# Minibinder design against a BlaI/MecI/CopY family transcriptional regulator

The target was a BlaI/MecI/CopY family transcriptional regulator from Alphaproteobacteria.

Target sequence: MLNKLPPRERQIVDLLYQRSDLSVAEICESLPDQPTGGAVRTMLKRLEDKGCVTRSESDRGFVYSPAVADTVARKTALTDVVKTFFNGSPASAASALLGMSDRLETKELDALEQMIAEARRAKGGQA

Starting binder sequence: SSSEEIREAARRVAEFAASFGPPISELEKYMIALQVAMVVKEKGLSEEEIEELLREVRRFLRERLPESDVEDIMELIEEAVEVVLSQ

Computed backbone of the complex, before any changes:
């Protein structure tokens, strides 16, 4: 959880919420005590291992972003999807998942179809 | 056996996750977590069997995905399973 992070690691996460896609150098420059690149890399690895940040490759080398905007909001959204799937219908849960993105890729649509088909087979195969 | 069914289900989850390829989107992570919740609910797994399932899912995911993705996905899986168990 974000509130359990060491203070310096929390500083980095907070910075990335304000300014996403920062390199190690940009993070160093943006922190008030200007830690070394080595210290920032170490903290970023710990944050990555904890699932708090992600990195991407860019023209500037690796850049970092928060992994989730808000862990609480993420868990709430997941809870709603799970409840809808089992208390409502798989089709209603699929609709909720589709609402998470304005644009879906073919692989995501195919995966959703597969997941619904497996739910139907499990019910039909057990009947 | 129940243990063999759990390993197979875990392997299928990991193969499903790997089919997306890195970087795995937030939506895709939700789909993976829901897949595991579906296994738990539909097979009526005991708490002990759920622990075994999660252990095996983590193991197979580590074989196929970067550690950061594995840990992120496992966090969502654990939350989804908790929701199913609280029903």
């Amino acid at each position: 959880m974000l509130n359990k992070l060491p203070p310096r690691e929390r500083q980095i996460v907070d910075l990335l919420y304000q300014r996403s896609d920062l390199s190690v150098a940009e993070i160093c420059e943006s922190l008030p005590d200007q830690p070394t690149g080595g210290a920032v890399r170490t903290m970023l690895k710990r944050l990555e291992d904890k699932g708090c940040v992600t990195r991407s490759e860019s023209d500037r080398g690796f850049v970092y972003s928060p992994a989730v905007a808000d862990t609480v909001a993420r868990k709430t959204a997941l809870t709603d999807v799970v409840k809808t799937f089992f208390n409502g219908s798989p089709a209603s849960a699929a609709s909720a998942l589709l609402g998470m993105s304005d644009r879906l890729e073919t692989k995501e649509l195919d995966a959703l179809e597969q997941m619904i088909a497996e739910a139907r087979r499990a019910k039909g195969g057990q009947a | 056996s129940s243990s063999e069914e759990i390993r197979e289900a875990a392997r299928r989850v990991a193969e499903f996750a790997a089919s997306f390829g890195p970087p795995i989107s937030e939506l895709e992570k939700y789909m993976i977590a829901l897949q595991v919740a579906m296994v738990v609910k539909e097979k009526g797994l005991s708490e002990e069997e759920i622990e075994e399932l999660l252990r095996e899912v983590r193991r197979f995911l580590r074989e196929r995905l970067p550690e950061s993705d594995v840990e992120d996905i496992m966090e969502l899986i654990e939350e989804a399973v908790e929701v199913v168990l609280s029903q």

All structures and binding outcomes here were predicted by computation, and none was tested experimentally.

## 1. G21R/E26N/L76F

In terms of binding the target, G21R/E26N/L76F was predicted to make the binder inferior to the running best, the starting design. Binder E26 had formed a salt bridge with target R74, L76 had rested against target R74 and L78, and G21 had grazed target K107. The candidate could not be docked reliably, but neutral asparagine could not have kept the charge pairing.

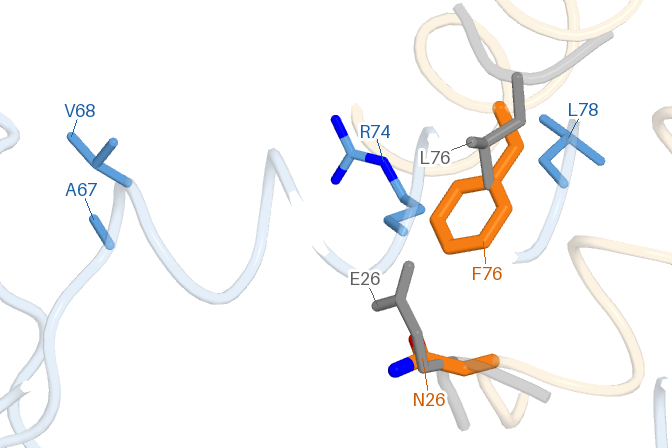
L76F and E26N near target R74 and L78, with old side chains gray, new ones orange and target residues blue. Dashes in these pictures mark polar contacts in a single prediction; the text goes by what most predictions agree on, which may be fewer bonds.

## 2. F20D/E26H/Y30L

With F20D/E26H/Y30L, predicted binding came out weaker than for the running best. Binder Y30 had lain among target R74, A77, L78, L97 and M100, and F20 against target A111. No dependable pose emerged, perhaps because both rings and the acid at position 26 were removed together.

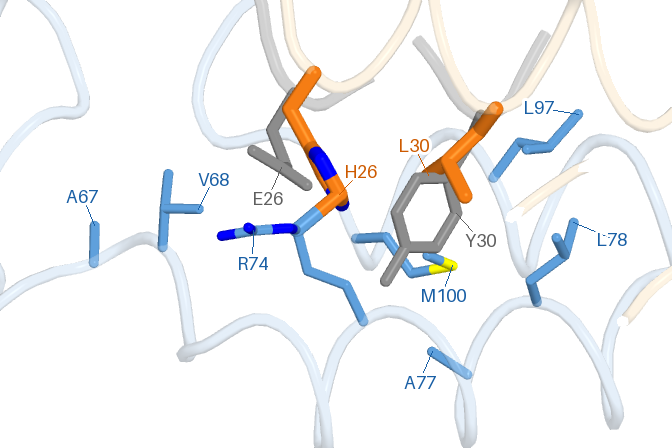
Y30L and E26H with target R74, A77, L78, L97 and M100.

## 3. I24F/Y30F/D72E

Relative to the running best, I24F/Y30F/D72E gave a better predicted binder, which was carried forward. Binder F30 gave up tyrosine's hydrogen bond to the target R74 backbone but kept the same largely nonpolar neighbors, suggesting that the hydroxyl was dispensable. E72 preserved the salt bridge to target R74, and F20 newly leaned against target K107. Loop position 24 had no lasting target contact before or after.

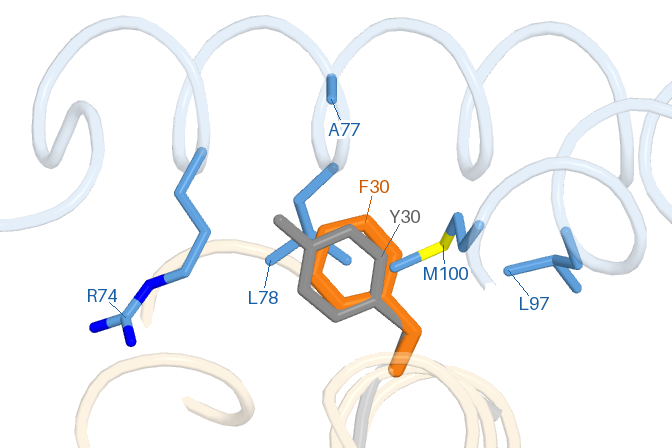
Y30F among target R74, A77, L78, L97 and M100.

## 4. Q35R/L76F/Q87Y

Q35R/L76F/Q87Y left the binder inferior to the running best in predicted binding. Binder Q87 had hydrogen-bonded to target N87, while Q35 had only brushed target M115 and E118. The placement became uncertain, as in the earlier candidate containing L76F, so a ring may be too bulky beside target R74 and L78.

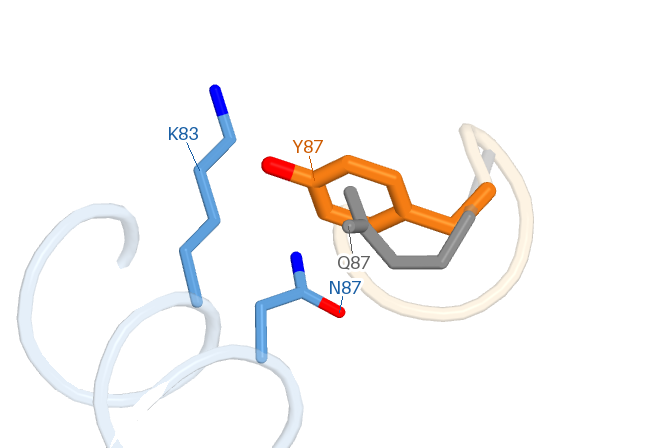
Q87Y beside target K83 and N87.

## 5. E5R/F30L/L76V

With E5R/F30L/L76V, computed binding came out far weaker than for the running best. Binder E5 had made no consistent target contact, but F30 and L76 had both touched target R74 and L78. Shrinking both plausibly left that surface poorly covered, though no reliable complex was available to confirm it.

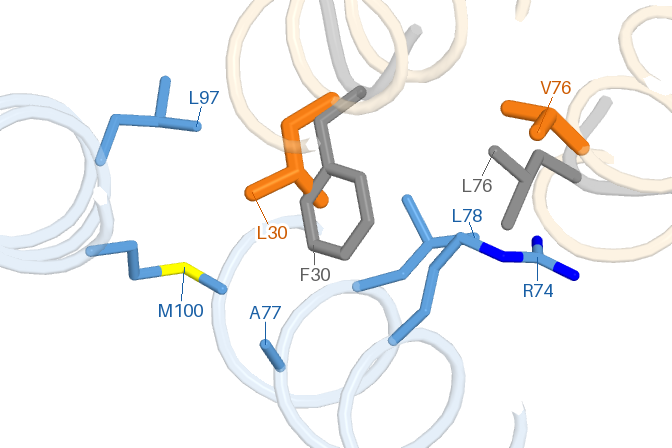
F30L and L76V with target R74, A77, L78, L97 and M100.

## 6. S25H/M31V/L34Y

Relative to the running best, S25H/M31V/L34Y made a much poorer predicted binder. Binder S25 had hydrogen-bonded to target E108, M31 had reached target A111, L112 and M115, and L34 had nestled against target V82, F85 and F86. The pose was unresolved. Valine may have been too short, or tyrosine too large and polar, for this hydrophobic surface.

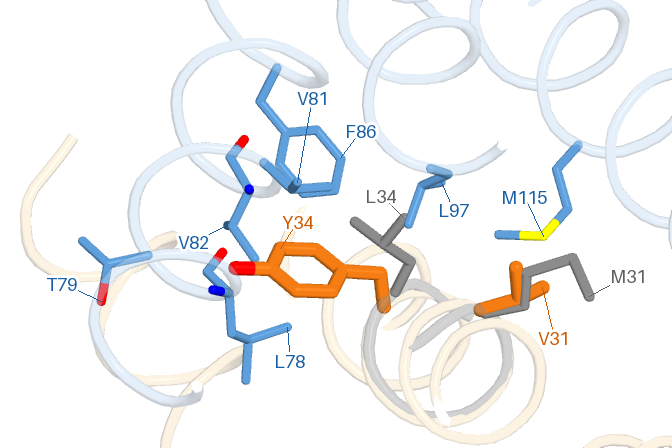
L34Y and M31V, overlaid on the earlier design's pose, near target V82, F86, L97 and M115.

## 7. E28G/L76Q/Q87H

For binding the target, E28G/L76Q/Q87H was predicted to be inferior to the running best. The swaps removed an acid lying close to target E105 and E108, but also made position 76 polar and replaced the partner of target N87. The model settled on no clear arrangement. Any relief of repulsion may have been outweighed by these changes or by glycine loosening helix 2.

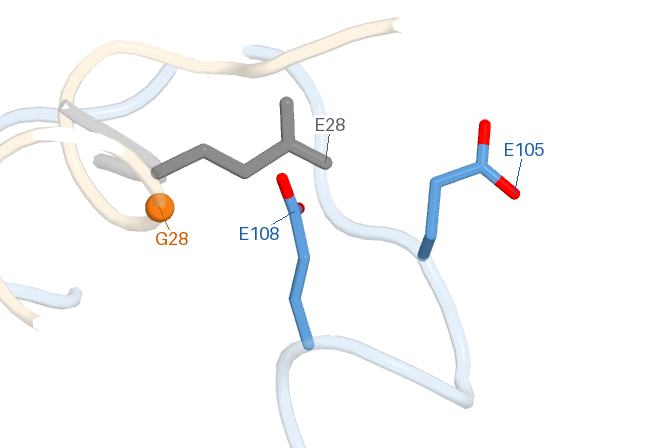
E28G beside target E105 and E108.

## 8. E28A/E67R/E79V

With E28A/E67R/E79V, predicted binding came out stronger, and this candidate became the running best. Binder A28 removed the like charge near target E105 and E108 with a residue that favors helices. V79 sat firmly against target K75 and L78, which glutamate had only skimmed, while position 67 stayed off the interface. Binder F20 also gained contact with target E108, and A33 with target L78. Reduced repulsion and added nonpolar contact could both have contributed.

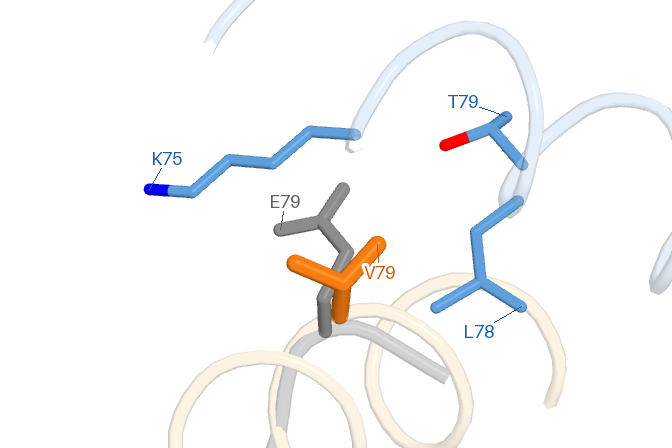
E79V with target K75, L78 and T79.

## 9. F16W/E26D/Q35L

Relative to the running best, F16W/E26D/Q35L gave a poorer predicted binder. Binder W16 kept target A111 and added target M115, while position 35 remained peripheral. D26 kept the negative charge but lost the salt bridge to target R74, suggesting that glutamate's extra length mattered.

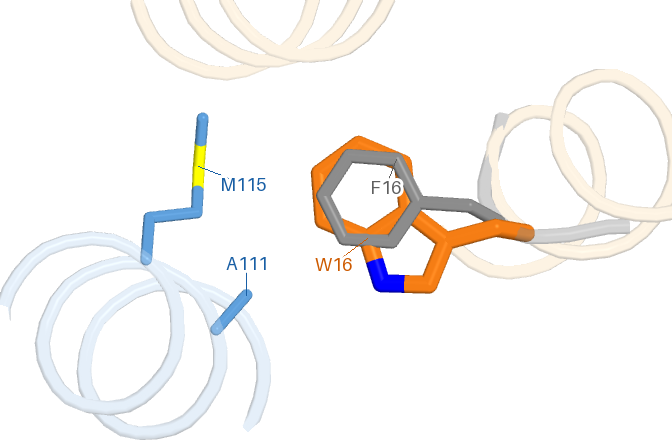
F16W beside target A111 and M115.

## 10. F20I/E26Y/E42M

In predicted binding, F20I/E26Y/E42M made the binder far inferior to the running best. Binder I20 retained target A111 and made a backbone hydrogen bond to target K107, but lost the ring's packing against target K107 and E108. Y26 replaced the salt bridge to target R74 with a hydrogen bond and packing. Binder S19 lost its bond to target K107, and L34 its contact with target F86. New contacts from M42 to target A122 and from F16 to target Q114 apparently did not compensate.

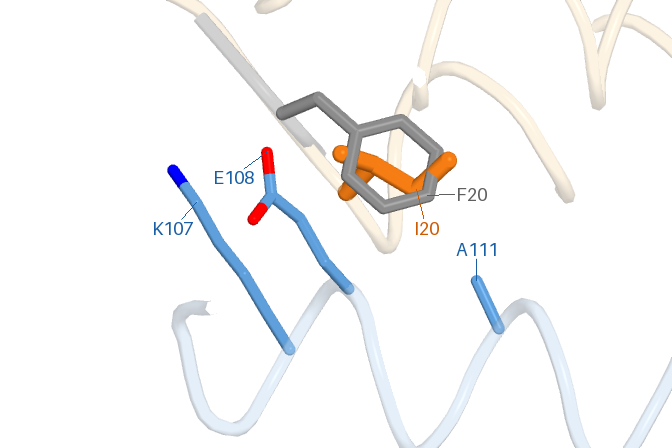
F20I with target K107, E108 and A111.

## 11. S25A/E72Q/E75R

With S25A/E72Q/E75R, modelled binding came out far weaker than for the running best. Binder E72 and E75 had formed salt bridges with target R74 and K75, respectively, and S25 had hydrogen-bonded to target E108. No trustworthy pose remained. The swaps removed the groups behind these bonds, and arginine probably added repulsion near target K75.

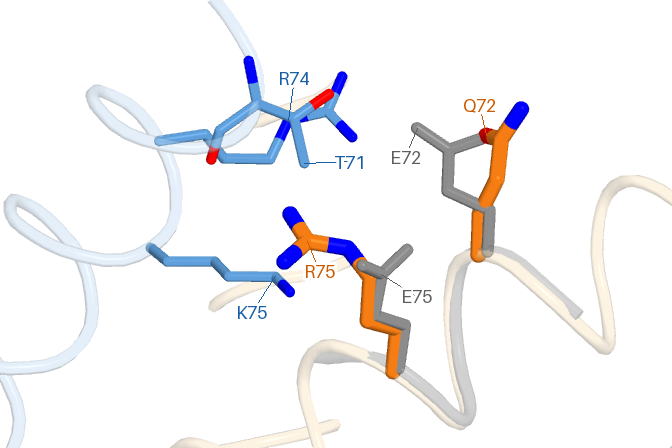
E75R and E72Q, overlaid on the earlier design's pose, with target T71, R74 and K75.

## 12. K43M

Relative to the running best, K43M gave a roughly equivalent predicted binder and was not retained. Neither residue at this helix 2 position engaged the target consistently, which probably explained why losing the charge mattered little.

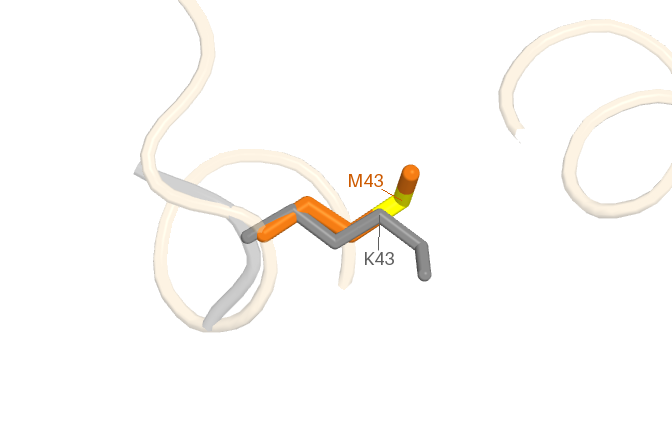
K43M, with the old binder overlaid on the new pose and no target residue near enough to draw.

## 13. K41E/V79E/V83A

K41E/V79E/V83A was predicted to make the binder inferior to the running best at binding the target. Binder E41 still touched target F86, E79 kept target K75 and L78 and added a hydrogen bond to target T79, and A80 gained target L78. A83, however, no longer reached target K83. That loss, or a charge beside nonpolar target L78, may have been responsible.

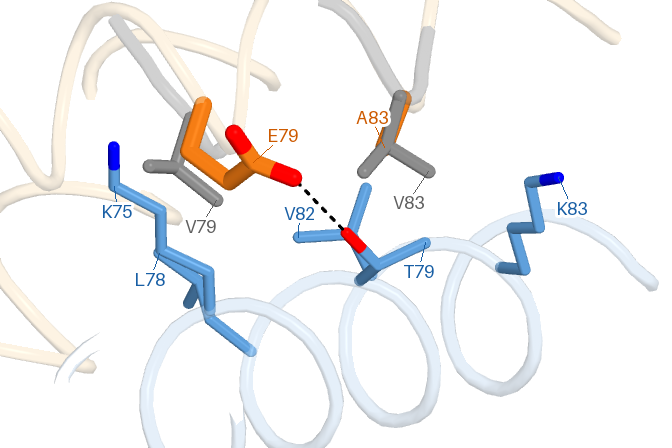
V83A and V79E with target K75, L78, T79, V82 and K83.

## 14. L27R

With L27R, predicted binding came out stronger, and the swap was kept in the running best. Leucine had touched target L97 and E108. Arginine formed a salt bridge with target E108, hydrogen-bonded to the backbone of target L97, M100, D102 and R103, and lay along target L104. Binder S25 and E26 also gained contacts with target D102. The gain belonged to this swap alone, probably because a long side chain with a positive, hydrogen-donating tip suited the loop's carbonyls and the nearby acid.

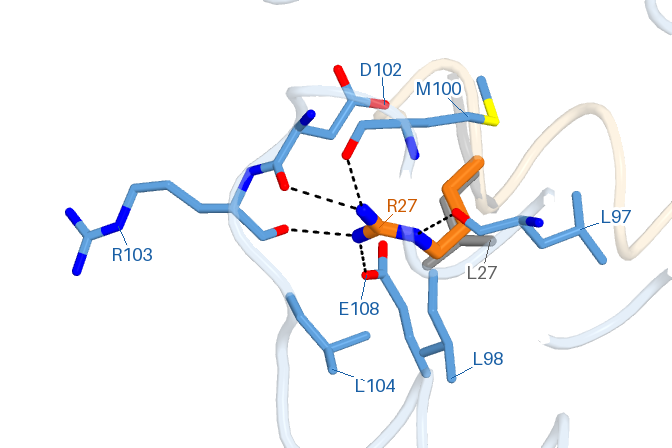
L27R with target L97, M100, D102, R103, L104 and E108.

## 15. K29Y/K41R/E63R

Relative to the running best, K29Y/K41R/E63R made an approximately equivalent predicted binder and was not adopted. Binder Y29 removed a like charge near target R74 but made little contact itself, R41 kept target F86, and position 63 stayed off the interface. E26 gained packing against target R74 and M100, without evident net benefit.

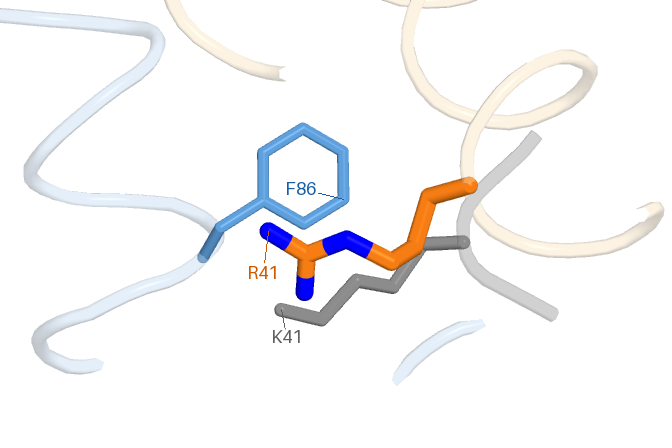
K41R beside target F86.

## 16. F20Q/F30M/Q35L

In terms of binding the target, F20Q/F30M/Q35L was computed to be far inferior to the running best. Binder F20 had covered target K107, E108 and A111, and F30 had filled the site between target R74 and M100, whereas Q35 had been marginal. The complex could not be modelled with confidence, plausibly because both rings were lost.

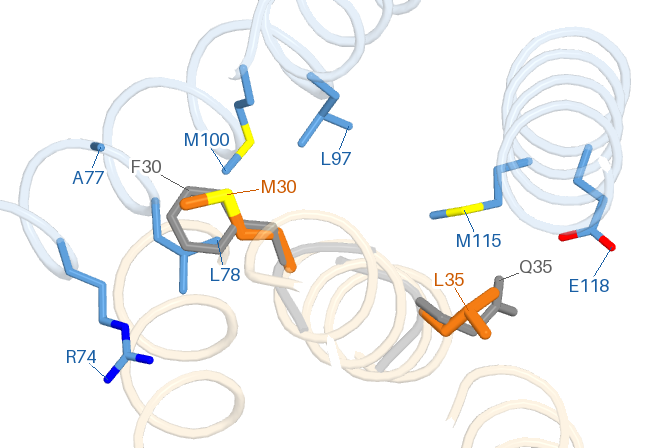
F30M and Q35L, overlaid on the earlier design's pose, with target R74, L78, L97, M100, M115 and E118.

## 17. F20Y/F30M/L34I

With F20Y/F30M/L34I, predicted binding came out far weaker than for the running best. Binder Y20 kept the ring's contacts and added a hydrogen bond to the target K107 backbone. However, M30 lost target R74, I34 lost target V82, and E72 no longer lay against target R74. Less complete packing was a likely cause, though the swaps were not tested separately.

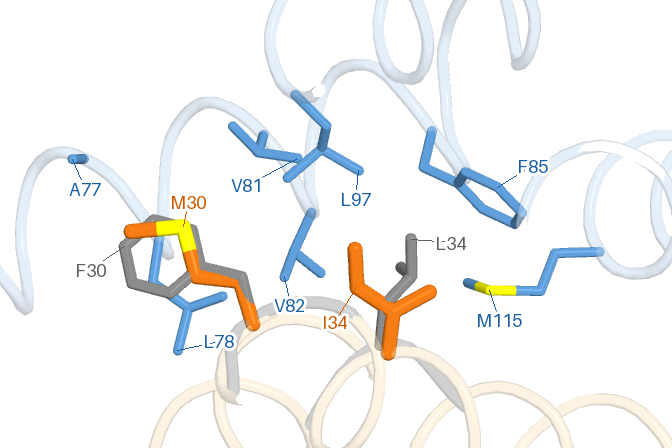
F30M and L34I with target A77, L78, V82, F85, L97 and M115.

## Final design and target preferences

The best design was candidate 14, carrying I24F/L27R/E28A/Y30F/E67R/D72E/E79V. It was predicted to bind far better than the starting design, with a confidently modelled interface.

Final binder sequence: SSSEEIREAARRVAEFAASFGPPFSERAKFMIALQVAMVVKEKGLSEEEIEELLREVRRFLRERLPRSDVEEIMELIEVAVEVVLSQ

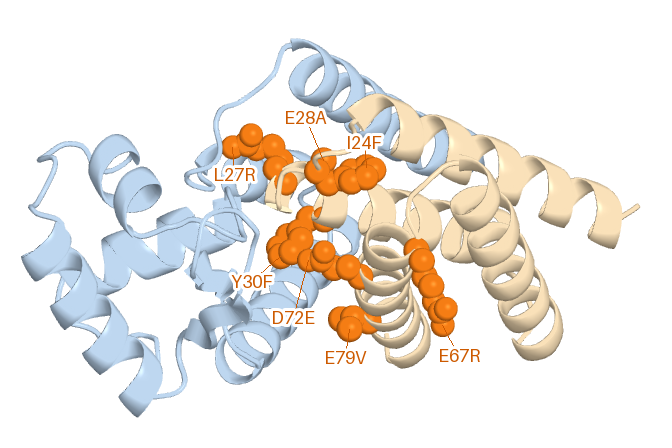
The final complex, with the target pale blue, the binder pale orange and side chains changed from the start shown as orange spheres.

The predictions favored a hydrophobic center formed by binder helices 2 and 4. This comprised an aromatic ring at position 30 near target L78 and L97, M31 against target L112 and M115, L34 and M38 against target F85 and F86, and L76, V79 and V83 along the target helix from R74 to K83. Binder F20 covered target K107 to A111.

Around this center, they favored complementary polar groups: arginine at 27 for target E108 and the loop around D102, serine at 25 for target E108, glutamates at 26, 72 and 75 for target R74 and K75, and alanine rather than an acid at 28. Of the retained swaps, only L27R was tested alone.

Changes to avoid, as inferred from combined swaps, were removing the ring at 20 or 30, reshaping L34 or L76, shortening or neutralizing E26, and removing the acids facing target R74 and K75. Every candidate with such a change had weaker predicted binding.